Q: The target is an FeS cluster biogenesis domain-containing protein: MKYLIDAIMDIAKENPDGFTIELSTLLKVEKGFSIAYKETQNCFGVDGLEIVIEHAKRHGNVVGGWLNEDNNLFYFDSVKILEDEREAIRLGIENEQIAIFDLTNLRLIKL

The starting binder is a nanobody, numbered sequentially along its chain: QVQLVETGGGLVQPGGSLRLSCTASGYSISDHNMNWVRQAPGKGLEWLSGIILDKDRTYYVDSVKGRFTISRDNAKNTLYLQMNSLQPDDTAVYFCARLFQGPFYPGLEGYWGQGTQVTVSS

Co-folded model of the target and the binder:
């Protein structure tokens, strides 16, 4: 856990605009749709990242993050990656998200 | 319709304690993450603490760790913030909130209460 948190915090420092990584490899996820799980909403900082990692290991094994420039806090998400847009939209609604992210086209899809 | 109502604010001397309550209606607080946020006079919003659906874990901004405790009573549909060792710079309007989220979304939109004033002064 400690090494993983440190590695992801280093990735966060280099990627304030956002990142999505698979936990087993720490490689960037570049395609598909990213849907955040409602259970880890509003997680930020090191304490929030620990929560997100623990959840992600039990679920999608993928973590996203971005710097919120309005408050200078680095936010993290436990996410599921899907290839199908319709299923991604359905899962986003099920998780009460106001948006999902299209990794392939680098855009938000408002729900 | 969702409503959040904060109570328990007031005037307290430095070093004192207060317990804030936030009663929700229109939904069950056991189904959503819940947060406390404050706004000091002339300042922006400062997120303080949250309780997370994943195992009901709690977390705090560093400035209140060890002094503030977030909790909830699901049977009463009520969120609490126990505030100890209060200092003058804790003076603010305190809000409870159910915040919305999405990837790359700021996380400050949501359902908010009207706030309760806490004043720490000798």
């Amino acid at each position: 856990m400690k090494y993983l948190i440190d590695a992801i915090m280093d990735i966060a420092k280099e990627n304030p605009d956002g990142f999505t990584i698979e936990l087993s490899t720490l490689l960037k996820v570049e395609k598909g749709f990213s849907i955040a799980y409602k259970e880890t909403q509003n997680c930020f900082g090191v304490d929030g990242l620990e929560i997100v990692i623990e959840h992600a290991k039990r679920h999608g094994n993928v973590v996203g993050g971005w710097l919120n420039e309005d408050n200078n806090l680095f936010y993290f998400d436990s996410v599921k990656i899907l290839e199908d847009e319709r299923e991604a939209i359905r899962l986003g609604i099920e998780n009460e998200q106001i948006a999902i992210f299209d990794l392939t086209n680098l855009r938000l899809i408002k729900l | 319709q969702v409503q959040l109502v904060e109570t328990g604010g007031g005037l307290v001397q430095p070093g004192g304690s207060l317990r804030l309550s936030c009663t929700a209606s229109g939904y069950s607080i056991s189904d959503h993450n819940m947060n406390w946020v404050r706004q000091a006079p002339g300042k922006g919003l400062e997120w303080l603490s949250g309780i997370i659906l994943d195992k009901d874990r709690t977390y705090y901004v560093d400035s209140v760790k060890g002094r503030f405790t977030i909790s909830r009573d699901n049977a009463k549909n009520t969120l609490y913030l126990q505030m100890n060792s209060l200092q003058p710079d804790d003076t603010a309007v305190y809000f409870c909130a159910r915040l919305f989220q999405g990837p790359f979304y700021p996380g400050l939109e949501g359902y908010w209460g009207q706030g309760t004033q806490v004043t720490v002064s000798s």

A: All structures and binding effects discussed here are computed rather than measured.

Q: What does I52V+K55G in CDR2 do?

A: It scores below the starting design. Binder Ile52 originally rests against target Ile51, while binder Lys55 sits near the like-charged target Arg58. The variant has no reliable pose, so contacts cannot explain the decline.

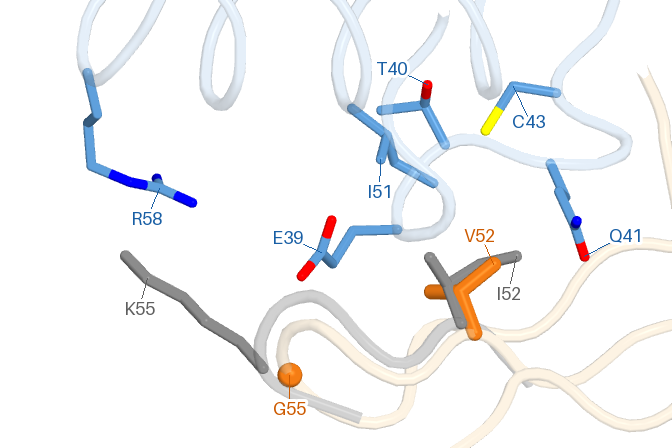
I52V+K55G near target Ile51 and Arg58, with old side chains gray, new ones orange and target residues blue. Dashes in these pictures mark polar contacts in a single prediction; only those that persist from model to model count as bonds in the text.

Q: What about F104G in CDR3?

A: It is predicted to bind worse. Binder Phe104 lies against target Gly18, Trp66 and Phe101. The variant cannot be placed confidently, but losing that aromatic packing is a likely cost.

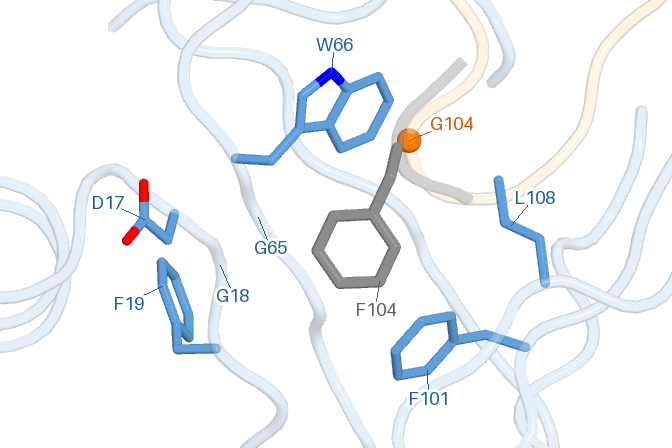
F104G beside target Gly18, Trp66 and Phe101.

Q: And F104Q?

A: This is also a poorer predicted binder, with an uncertain pose. Polar glutamine presumably cannot replace a ring against target Trp66 and Phe101.

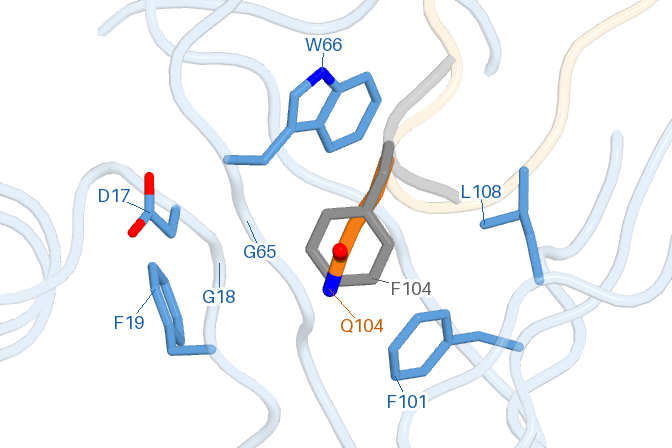
F104Q beside target Gly18, Trp66 and Phe101.

Q: How does H32R in CDR1 fare?

A: It is inferior by the score. Binder His32 hydrogen-bonds to target Glu96. Arginine could complement that acid but may be too long here; no dependable pose settles the matter.

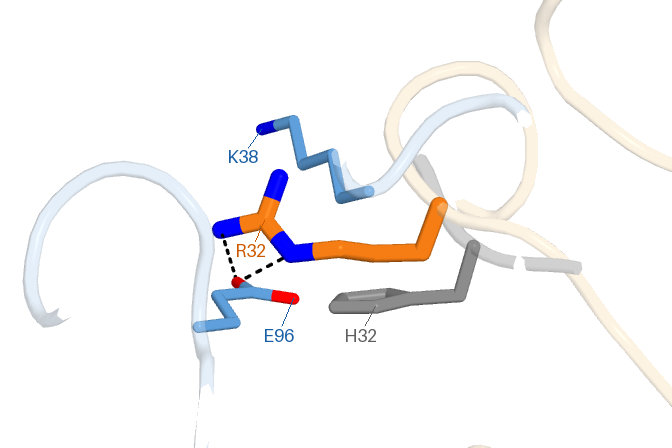
H32R near target Lys38 and Glu96.

Q: What happens with P103V in CDR3?

A: The modelled interface improves, making this the best design so far. Binder Pro103 touches target Ile100 and Phe101. Valine keeps Phe101, reaches target Ser34, Ile35 and Ala36, and forms a backbone hydrogen bond with target Ala99, plausibly through the amide hydrogen that proline lacks. Binder Asp54 also gains a backbone bond with target Glu39.

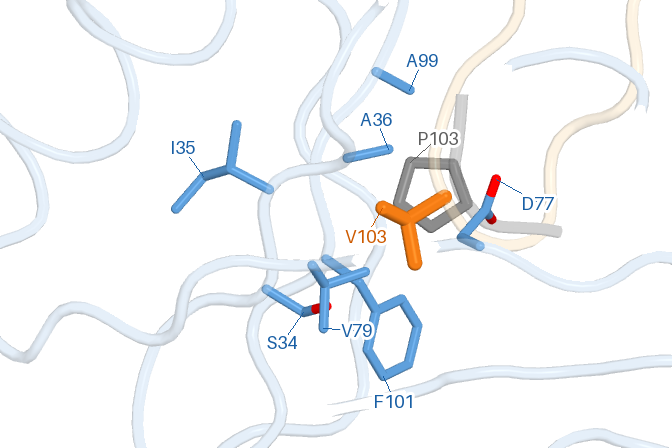
P103V among target Ser34, Ala36, Ala99 and Phe101.

Q: And adding Y59G+Y105K, in CDR2 and CDR3?

A: That scores far below the best design so far. Binder Tyr59 hydrogen-bonds to the target backbone from Asn42 to Phe44, while binder Tyr105 lies against target Ile98, Ala99, Leu108 and Lys110. Removing either ring could be costly, but the pose is unresolved and neither edit is isolated.

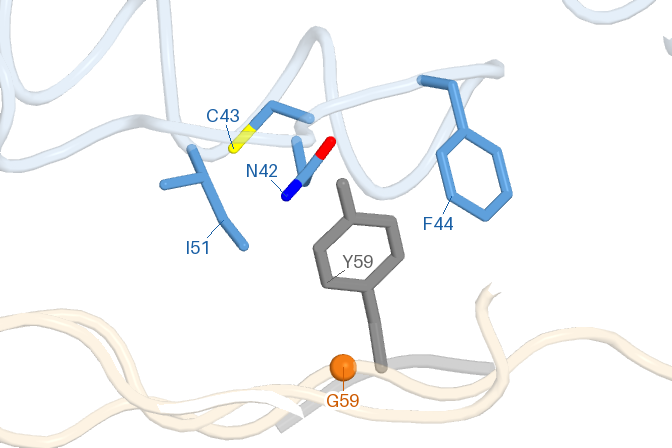
Y59G beside target Asn42, Cys43 and Phe44.

Q: What about I52V+V103P?

A: It is a far better predicted binder and becomes the best design so far. Binder Val52 keeps isoleucine's contacts with target Cys43 and Ile51, while the restored Pro103 touches target Ala36 and gives up the Ala99 bond. Binder Asn35 gains a hydrogen bond to target Asn42, and binder Tyr59 reaches target Ile51.

Only I52V now differs from the start, so it accounts for the gain over that design, perhaps because a smaller side chain lets its neighbours settle closer. This also points to K55G as the liability in I52V+K55G.

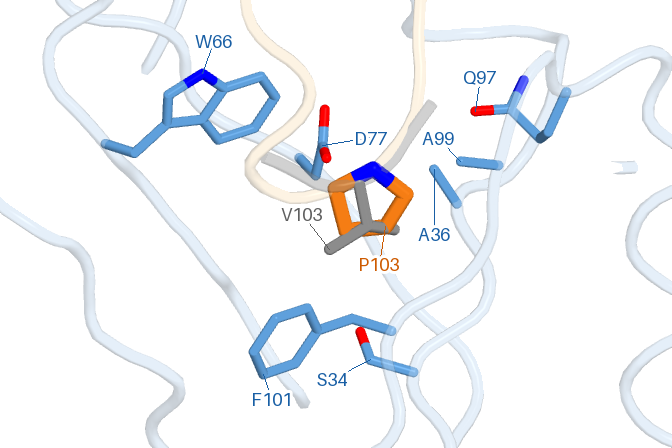
V103P near target Ala36, Ala99 and Phe101.

Q: How does P106G in CDR3 compare?

A: It scores above the best design so far and is carried forward. Binder Pro106 only grazes target Asn68, Asp70 and Leu108, whereas glycine's backbone hydrogen-bonds to Asn68. Binder Tyr105 regains target Leu108, and the binder's own Leu108 meets target Asp70. Added flexibility may let the loop fit more closely.

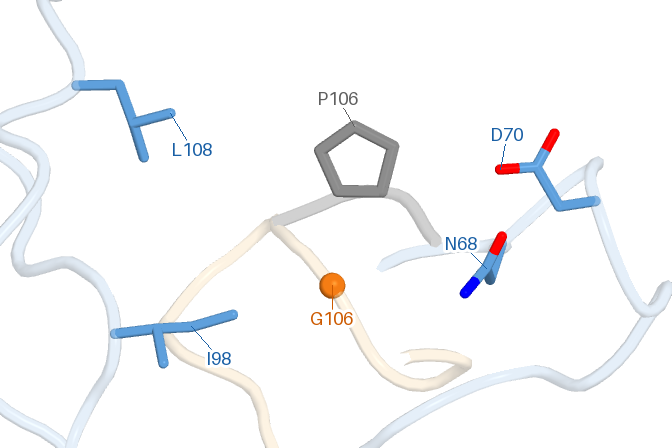
P106G near target Asn68, Asp70 and Leu108.

Q: What does Y59F+Q101L, in CDR2 and CDR3, do?

A: The modelled interface deteriorates sharply. Binder Phe59 retains most of tyrosine's packing but, lacking the hydroxyl, loses the bonds to the target backbone. Binder Leu101 keeps a backbone bond with target Ile98 but loses glutamine's hydrogen bonds to target Asn42 and Asp77. Either polar loss could be responsible.

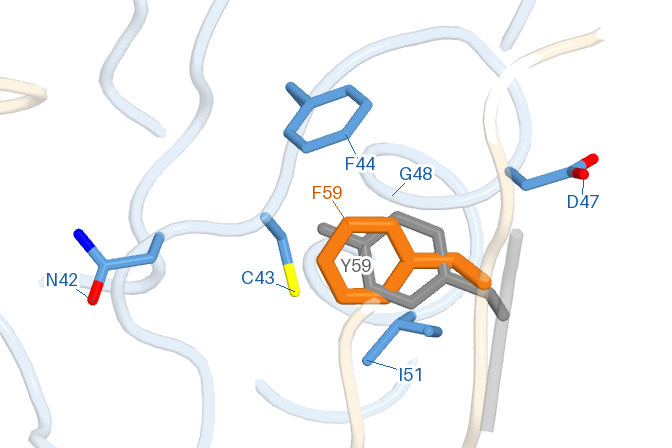
Y59F beside target Asn42, Cys43 and Phe44.

Q: And V52K+Q101M?

A: It is predicted to bind far worse. Binder Val52 nestles against target Thr40, Cys43 and Ile51; lysine keeps Cys43 and bonds to the backbone of target Gln41 and Asn42. Binder Met101 touches target Asn42 and Trp66 but lacks glutamine's bonds to Asn42 and Asp77. Both the added charge and the lost bonds may contribute.

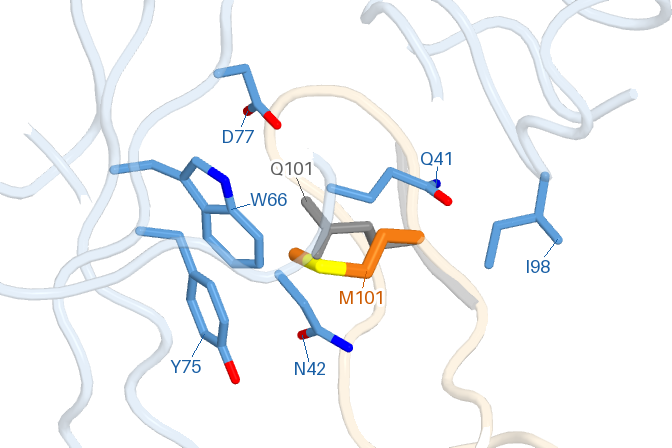
Q101M among target Asn42, Trp66, Tyr75 and Asp77.

Q: What about Q101R?

A: It is far inferior by the score. Binder Arg101 still hydrogen-bonds to target Asn42, but loses the bonds to that residue's backbone and to target Asp77, along with packing against target Tyr75. No salt bridge to Asp77 appears, suggesting that fit matters more here than opposite charge.

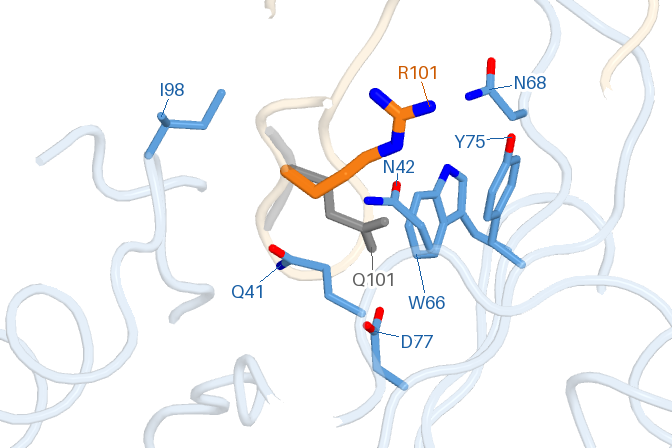
Q101R among target Asn42, Tyr75 and Asp77.

Q: And Q101M by itself?

A: It scores far below the best design so far, even without V52K. Binder Met101 now lies against target Lys38, Gln41 and Glu96, with no bonds to target Asn42 or Asp77. Methionine is close to glutamine in size, so the missing amide is the likely cause.

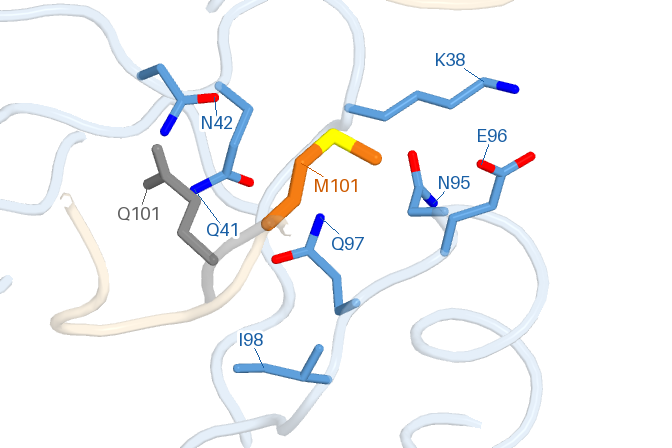
Q101M near target Lys38, Gln41 and Glu96.

Q: How does F104G+L108V in CDR3 fare?

A: It is a poorer predicted binder. Binder Gly104 makes a backbone bond to target Trp66 but gives up the ring's packing against target Gly18, Phe19, Trp66 and Phe101. Binder Val108 keeps target Asp70 and loses Asn71. The result agrees with F104G alone, though the share due to L108V is unknown.

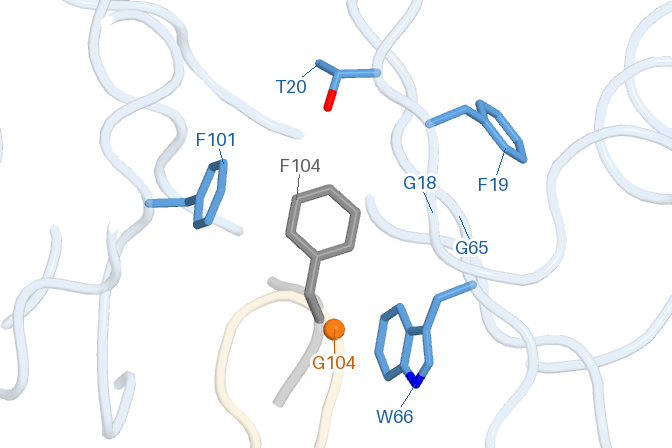
F104G beside target Gly18, Phe19, Trp66 and Phe101.

Q: What happens with D54K in CDR2?

A: Predicted binding is far worse. Binder Asp54 forms a salt bridge with target Arg58 and touches target Glu39, Thr40 and His55. Lysine would probably turn that attraction into repulsion, although no trustworthy pose confirms it.

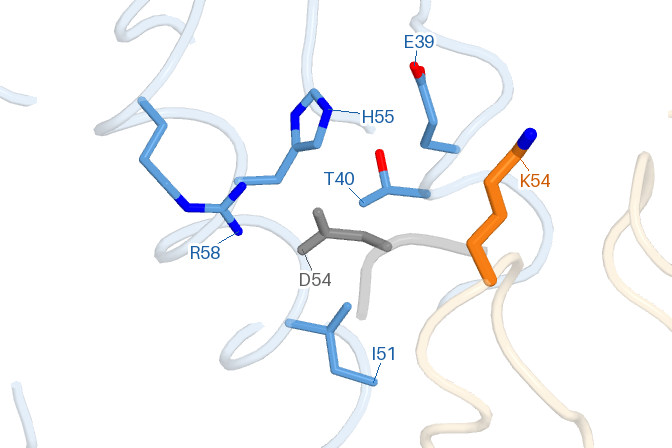
D54K laid onto the earlier design's pose, near target Glu39, His55 and Arg58.

Q: And Y59A+G106K?

A: The modelled interface deteriorates. Binder Ala59 touches only target Asp47, losing tyrosine's hydrogen bonds and broad packing. Binder Lys106 trades glycine's bond to target Asn68 for packing against target Trp66 and Asn68 and a salt bridge with Glu69. Binder Gln101 also loses its bond to target Asp77. The losses seem to outweigh the gains, but neither edit can be singled out.

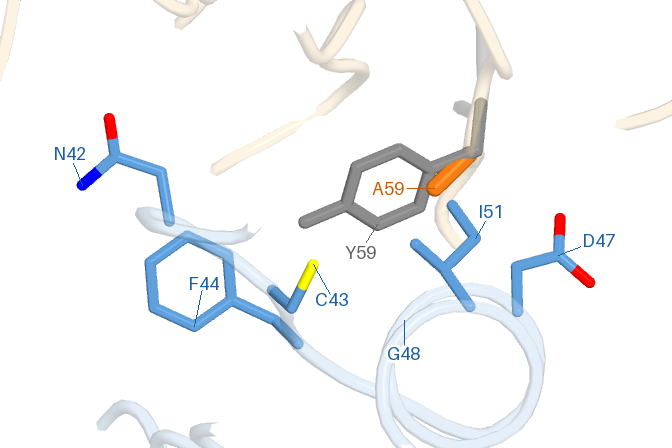
Y59A near target Cys43, Phe44 and Asp47.

Q: What does Q101I do?

A: It is a far poorer predicted binder. Binder Ile101 contacts target Lys38, Gln41 and Gln97 and keeps the backbone bond with Ile98, but the bonds to target Asn42 and Asp77 disappear. Binder His32 also loses its bond to target Glu96. Hydrophobic contact again appears unable to replace the amide.

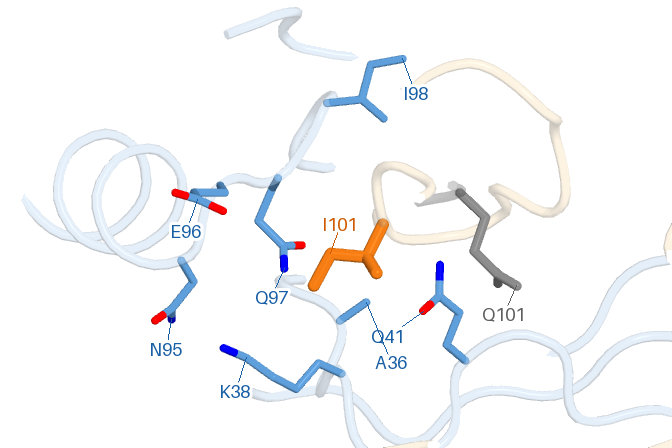
Q101I among target Lys38, Gln41, Gln97 and Ile98.

Q: Which design is best overall?

A: The one carrying I52V+P106G, which is predicted to bind far better than the start: QVQLVETGGGLVQPGGSLRLSCTASGYSISDHNMNWVRQAPGKGLEWLSGIVLDKDRTYYVDSVKGRFTISRDNAKNTLYLQMNSLQPDDTAVYFCARLFQGPFYGGLEGYWGQGTQVTVSS

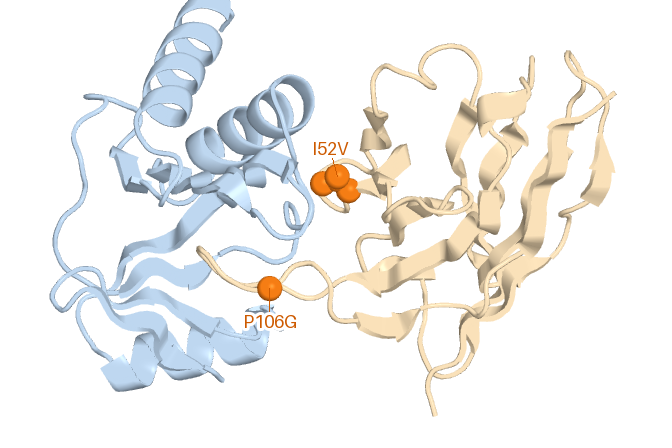
The final complex, with the target pale blue, the binder pale orange and side chains that differ from the start as orange spheres.

Q: What does this target want from a binder?

A: The predictions favor precisely placed polar groups supported by aromatic packing. Binder Gln101 supplies an amide for target Asn42 and Asp77, and binder Asp54 an acid for target Arg58. Binder Phe104 provides a ring for target Trp66 and Phe101, while binder His32 suits target Glu96. Binder Tyr59 and Tyr105 also look important, though their evidence comes only from paired edits.

Around these, the predictions favor a compact hydrophobic valine at binder position 52 and a flexible glycine at 106. Valine at 103 helps alongside Ile52 but is untested with Val52. They disfavor hydrophobic residues or arginine at 101, charge reversal at 54, losing the ring at 104, arginine at 32 and, by inference, glycine at 55.